A lysine on a helix of holo-[acyl-carrier-protein] synthase from Orientia tsutsugamushi places a positive charge in a site otherwise made largely of uncharged polar and hydrophobic side chains. This protein is the target, and the binder is a 118-residue nanobody. Every structure and binding outcome here is a computed prediction, with nothing measured at the bench.

Target sequence: MIYGIGTDIIHIPRIEQLINKYSTKFINRILGKNEITIYQSLSIKQQTNFVAKRFAGKESVAKAIGTGITSSLLLRDIEILNNNLGKPIVYIPNAAKILLNNIKLTEYKIDISLSDDYPLAIAFTVISASI

Starting nanobody: QWQLVESGGGLVQAGGSLRLSCTASGFSVSDDPVGWYRQTAGNEREWVAFIIPVGITFYADSVKGRFTISRDNAKNTVYLQMNSLKPEDTAVYYCATPDGDDPTDLSWGQGTPVTVSS

Folding the sequences together gives this model.
């Protein structure tokens, strides 16, 4: 069954503006350390798209969980890392796993799709569970 | 106190191979991204390769197909296997990991020099 869905749309030029204005302070709010390491390996052009897709992705994950971004679920605590096939995989912090377990969602799957077509980036998240 | 210690550098002929080691203490290489960087004289350090906890590896275009990064969790060590070495690979090689206080900064080892002769 589907427990939740989330979607988010981000304007890429706005992300570019935030990166230019706040630099590492903004990046540290959005990205986890594995994502920061990847981000730093990218060209400047690729960096903006990477952040925009991760911002939209993490917002969509938080919406699918049902809490949104809170003091217990920060954007940087959610990581979205591509596997060797290029498929994005969602990693949530232990606090979010505990929340899902408390509502009896112990066997769940989080699936995400990311897309961008300048000036927009979009994310869609489905959390499914087996009973 | 955590620390990174590089080893395995040296002099090698073009076309040859070297394996660099980066041994960590004070943290686990399975918990954080660990990368190799290099610096030629008069230039900034450039990234070469890195590995993240889930095992995904990344390479700079200049070393793809020639260099391989790997990790041995039991020895808390990250390796850089360098094959088909070229004179332009001559540099001081550093391993690094994100700083614990600010993950946009890197914490560095002392470096190990590699010289590739023609």

Numbering is sequential along each chain and follows no antibody scheme. Every swap is made in the binder, and each mutant is built from and compared with the running best, initially the starting nanobody.

## Mutant 1: P33L

Q: Is P33L, in CDR1, predicted to be affinity-enhancing, affinity-reducing or neutral?

A: Strongly affinity-reducing, by prediction. Binder P33 rests against target K33, N34 and T37, but with leucine the nanobody cannot be placed reliably. The compact, rigid proline may fit where a longer side chain cannot.

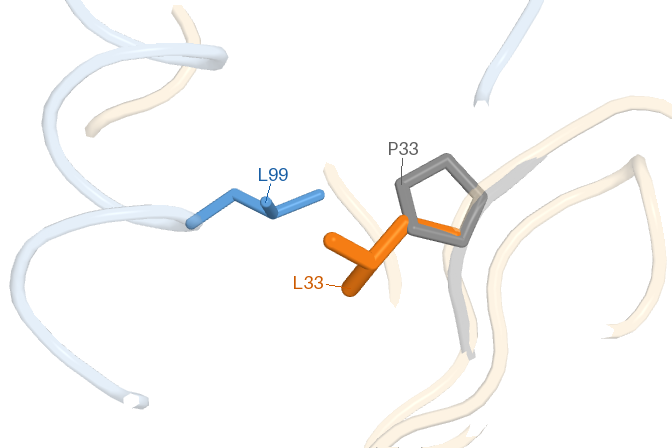
P33L, with the old binder laid onto the new pose, showing the old side chain in gray, the new one in orange and target L99 in blue. In every panel, a dashed line is a polar contact in that particular model; the text goes by what most predictions agree on, which may be fewer bonds.

## Mutant 2: D105Y

Q: Would D105Y, in CDR3, strengthen the modelled grip on the target?

A: Yes, predicted binding strengthens, and this becomes the running best. Neither aspartate nor tyrosine touches the target consistently, although binder P103 now meets target K33. The benefit may be indirect, through the shape or charge of the loop.

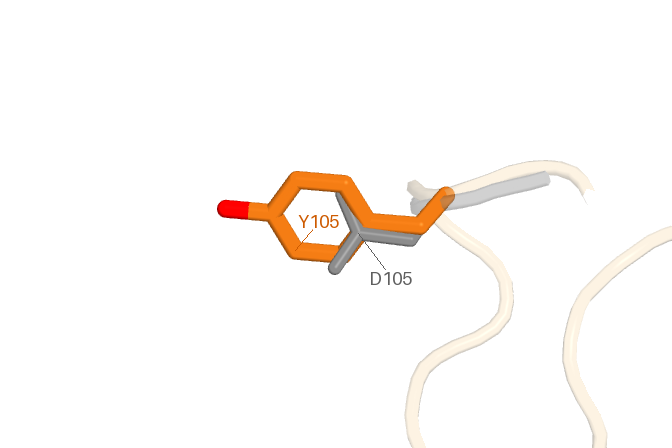
D105Y, with no target residue near enough to be drawn.

## Mutant 3: T104L

Q: In which direction is T104L, in CDR3, expected to shift affinity?

A: Downward; predicted affinity drops, and the swap is set aside. Threonine touches target T24 and I36 and has a backbone hydrogen bond to Q40. Leucine keeps these and adds target I27 and N28, while target K33 trades binder P103 for P98. The wider contact does not explain the decline.

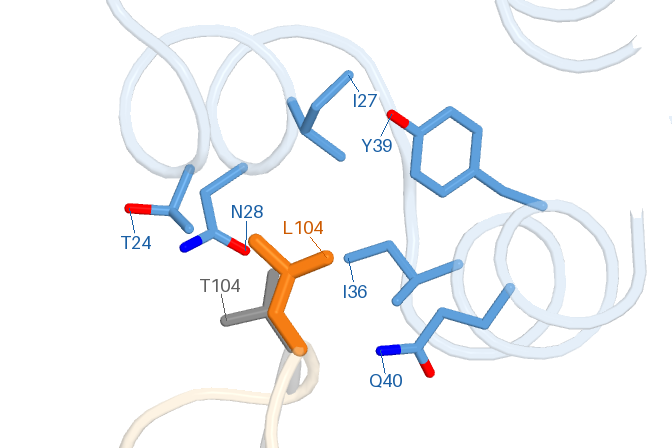
T104L among target T24, I27, N28, I36, Y39 and Q40.

## Mutant 4: P33L

Q: With Y105 in place, does P33L enhance predicted affinity, reduce it or leave it alone?

A: It greatly reduces predicted affinity, so proline stays. Its contacts with target K33, N34 and T37 again give way to an uncertain placement, suggesting that the CDR3 change does not ease the fit here.

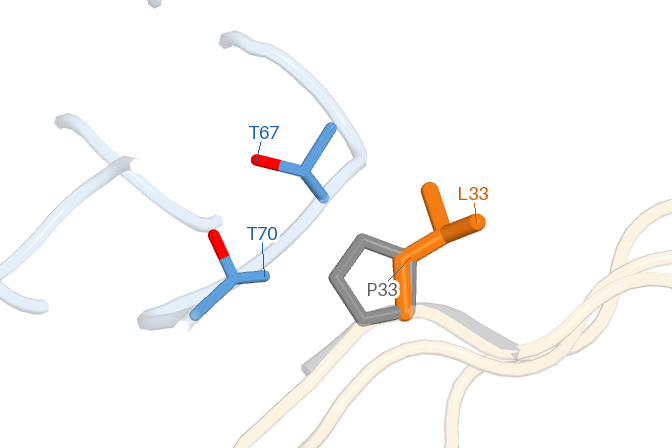
P33L, with the old binder laid onto the new pose and target T67 and T70 drawn.

## Mutant 5: I52L and T104L

Q: Would I52L in CDR2, together with T104L, tighten the computed grip?

A: No, predicted binding stays roughly where it was, and the pair is not kept. Binder I52 only grazes target N34 and L81, whereas L52 settles against both. Binder L104 adds target I27 to threonine's contacts. Elsewhere, binder W47 gains a hydrogen bond to the backbone of target S41, and binder P33 loses target N34. Since T104L alone does worse, I52L seems to offset it.

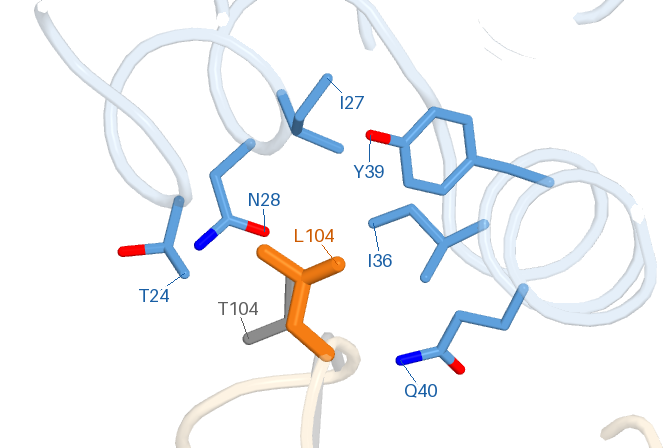
T104L in the double mutant, beside target T24, I27, I36 and Q40.

## Mutant 6: D32E

Q: Predict which way D32E, in CDR1, moves affinity.

A: Downward; modelled affinity falls, and aspartate stays. Both acids form a salt bridge with target K33, and glutamate also lies against it. Binder W47 and I56 gain contacts with target S41 and N83, respectively. These gains leave the drop unexplained, though the longer, more flexible side chain may cost more to hold in place.

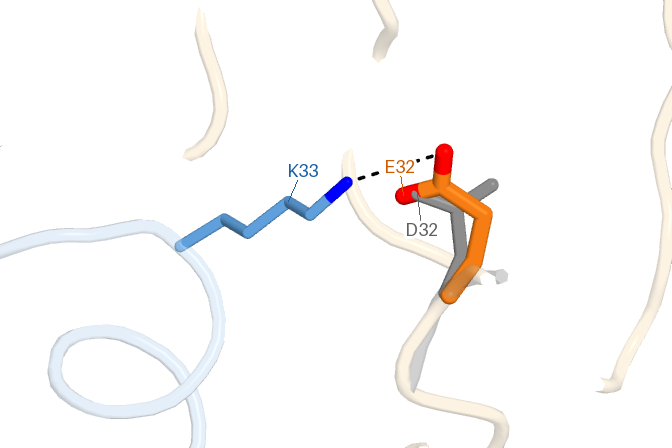
D32E beside target K33.

## Mutant 7: D31Q

Q: Classify D31Q, in CDR1, as enhancing, reducing or neutral for predicted affinity.

A: Neutral in the model, so the running best stands. Either residue hydrogen-bonds to target K33 through the backbone, which may be why the side chain matters little. Binder W47 gains a hydrogen bond to target S41, while binder P103 loses target K33.

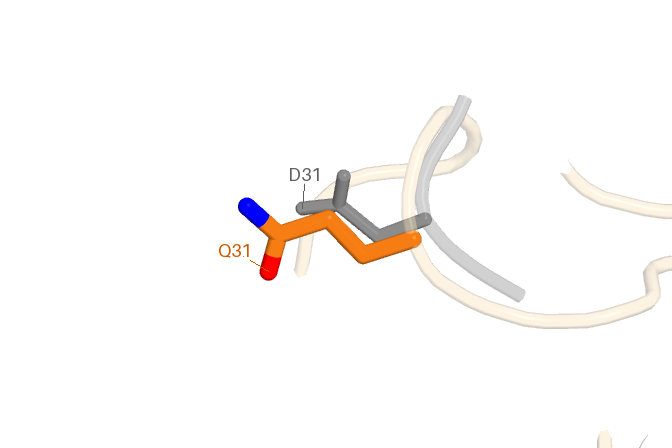
D31Q, with no target residue close enough to appear.

## Mutant 8: F50Y

Q: Would F50Y, in CDR2, give a firmer predicted hold?

A: No, the predicted hold is far weaker, and phenylalanine stays. Binder F50 lies across target T37, I38 and S41, but the tyrosine mutant has no dependable binding arrangement. The added hydroxyl may crowd the helix or be buried without a hydrogen-bond partner.

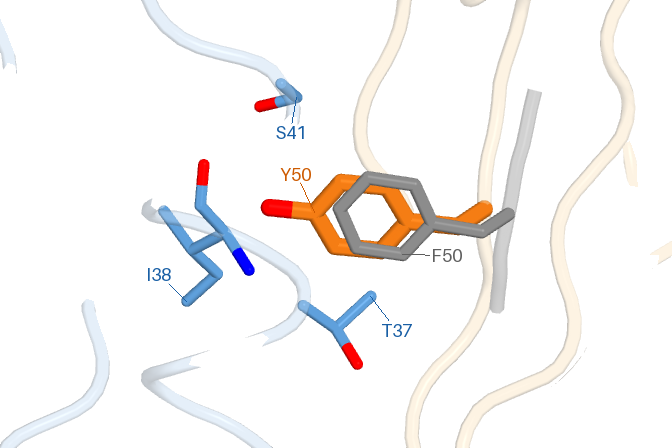
F50Y with target T37, I38 and S41.

## Mutant 9: F58L and T104D

Q: Where do F58L in CDR2 and T104D in CDR3 together send predicted affinity?

A: Sharply downward in the model, and neither is kept. Beforehand, binder F58 touches target I38, and binder T104 meets target T24, I36 and Q40. Afterward, the complex is too uncertain to read. Losing an aromatic ring or putting a charge beside target I36 could each hurt, but their effects cannot be separated.

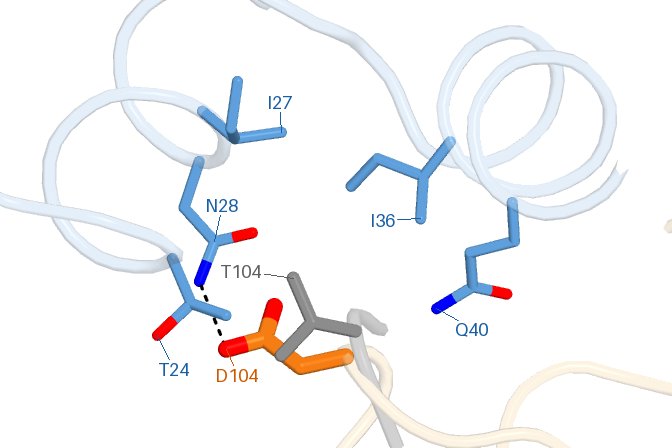
T104D with target T24, I27, N28, I36 and Q40.

## Mutant 10: I52L

Q: Is I52L alone expected to be affinity-enhancing, affinity-reducing or neutral?

A: Affinity-enhancing, by prediction, and it joins D105Y in the running best. Isoleucine merely brushes target N34 and L81, while leucine sits against L81. The two are the same size, so moving the branch farther from the backbone probably improves the hydrophobic fit.

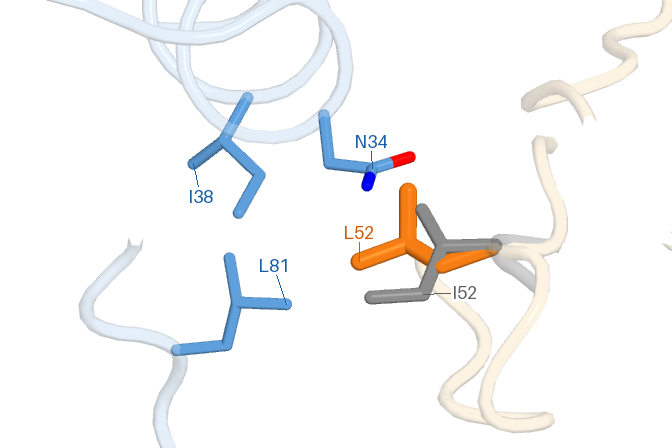
I52L near target N34, I38 and L81.

## Mutant 11: P53T and T104L

Q: Would P53T in CDR2, combined with T104L, strengthen modelled binding?

A: Yes, modelled binding strengthens, and both swaps enter the running best. Binder P53 simply rests on target N34, whereas threonine adds backbone and side-chain hydrogen bonds to it. Unlike proline, threonine has a backbone NH and a hydroxyl to offer.

Binder L104 keeps the contacts of T104 and also lies against target I27, N28, Y39 and Q40. Binder L52 gains target T37, binder P103 moves from target K33 to N28, and CDR1 gives up some contact with target K33 and N34. Because T104L does not help earlier, even alongside L52, its value may depend on T53, which is not tested alone.

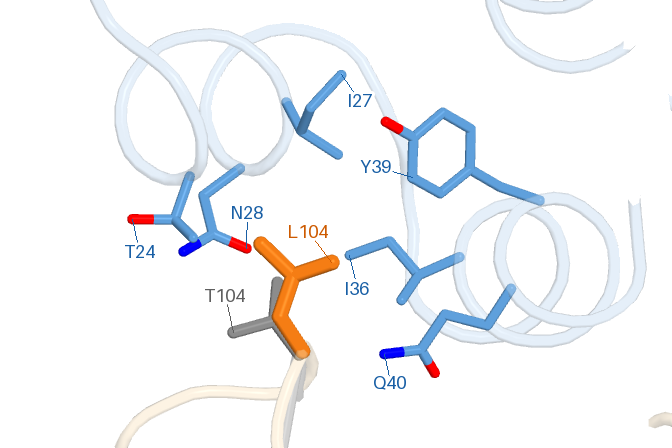
T104L in the mutant also carrying P53T, with target T24, I27, N28, I36, Y39 and Q40.

## Mutant 12: L52T and L104H

Q: Predict the direction in which L52T and L104H together shift affinity.

A: Steeply downward in the prediction, so both leucines stay. Binder L52 touches target N34, T37, I38 and L81, of which threonine retains only N34. Binder H104 gains a hydrogen bond to target N28 and keeps the backbone bond to Q40, but no longer nestles against Y39 or Q40. Lost nonpolar contact at either position is a plausible cause.

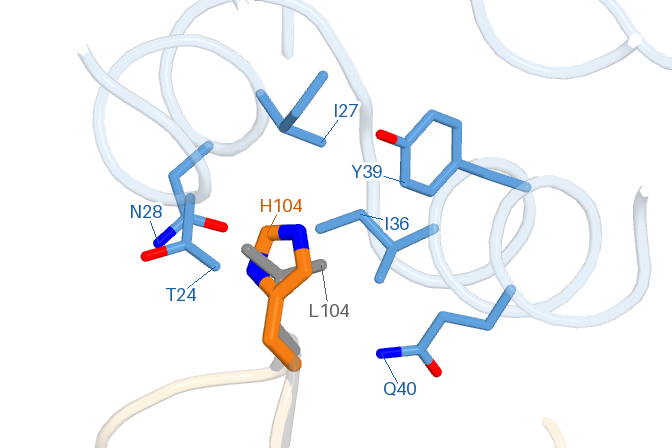
L104H with target T24, I27, N28, I36, Y39 and Q40.

## Mutant 13: L106Y

Q: Does the model class L106Y, in CDR3, as affinity-enhancing, affinity-reducing or neutral?

A: It predicts a large reduction, and the swap is dropped. Leucine has no lasting target contact, while tyrosine touches and hydrogen-bonds to target Q40. However, binder F50, L52 and P103 lose target S41, I38 and N28, respectively. Accommodating the ring may disturb the rest of the interface.

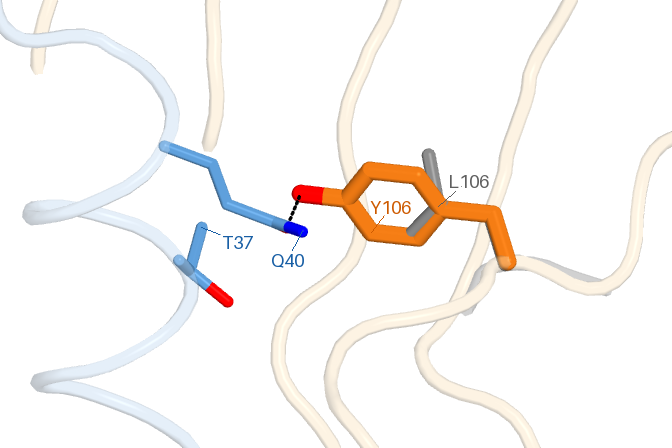
L106Y beside target T37 and Q40.

## Mutant 14: D32N and L106Y

Q: Would pairing D32N with L106Y strengthen the predicted grip?

A: No, predicted binding is about level, and the running best is unchanged. Binder N32 replaces the salt bridge to target K33 with a hydrogen bond, and binder Y106 leans on target Q40. Binder P103 again loses target N28, but binder F50 and L52 keep their contacts. D32N appears to offset L106Y, so a charge at position 32 is not essential in this combination.

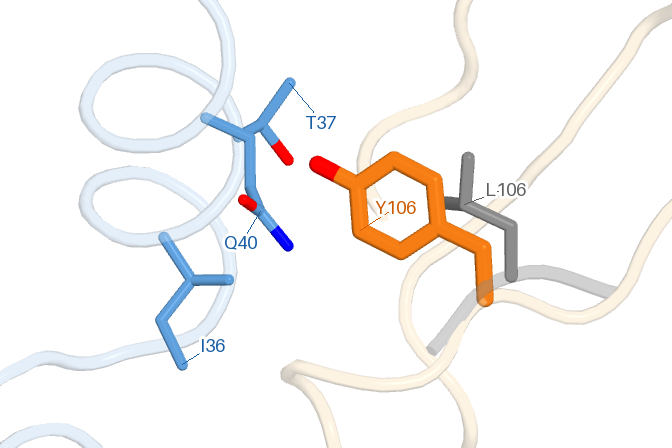
L106Y in the double mutant, with target I36, T37 and Q40.

## Mutant 15: D102Q

Q: Which way is D102Q, in CDR3, expected to move affinity?

A: Downward; computed affinity drops, and aspartate stays. Binder D102 hydrogen-bonds to target N28, whereas glutamine finds no regular partner. Binder P103 and L104 lose that asparagine too, suggesting that the short acid holds this stretch of loop against it.

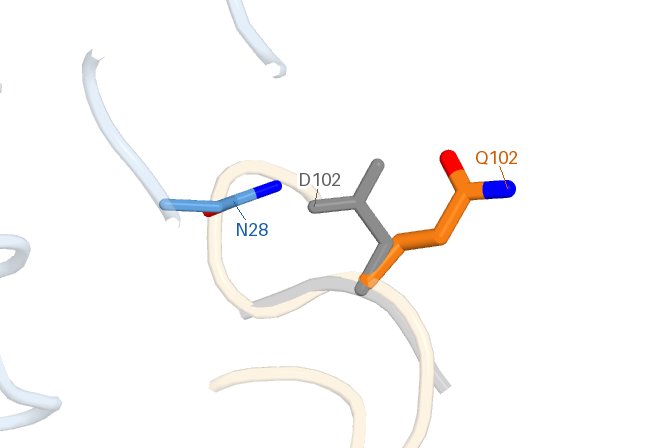
D102Q near target N28.

## What the target wants

The overall best is mutant 11, which carries I52L, P53T, T104L and D105Y and is predicted to bind far better than the start.

Final nanobody: QWQLVESGGGLVQAGGSLRLSCTASGFSVSDDPVGWYRQTAGNEREWVAFILTVGITFYADSVKGRFTISRDNAKNTVYLQMNSLKPEDTAVYYCATPDGDDPLYLSWGQGTPVTVSS

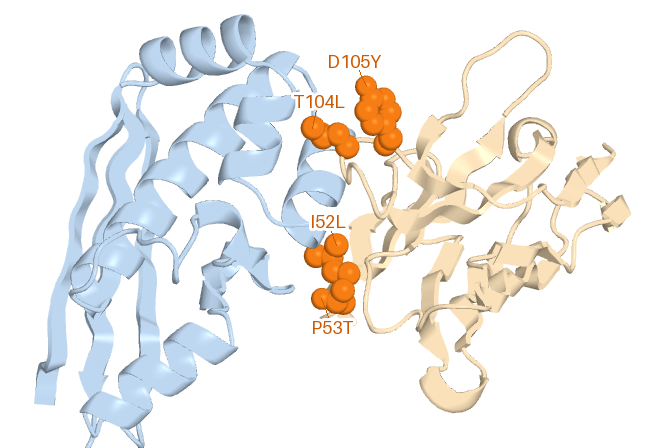
The whole final complex, with the target in pale blue, the binder in pale orange and side chains that differ from the start as orange spheres.

In CDR1, the predictions favor a compact proline at binder position 33 against target K33 and T37. At position 32 they prefer aspartate to glutamate as the lysine's partner, with asparagine tolerated alongside binder Y106.

In CDR2, they favor phenylalanine at 50 across target T37, I38 and S41, and leucine at 52 reaching target L81. Binder W47, V54 and F58 border this patch, though none is varied alone. A threonine at 53, hydrogen-bonding to target N34, is favored together with leucine at 104 against target I27, I36 and their neighbors. CDR3 also does best with aspartate at 102 for target N28 and tyrosine at 105, outside direct contact.

The predictions argue against leucine at 33, tyrosine at 50, glutamine at 102, L106Y alone, and the pairs F58L with T104D and L52T with L104H. Extra contacts at one position do not by themselves mean stronger predicted binding, so each swap is best judged across the whole interface.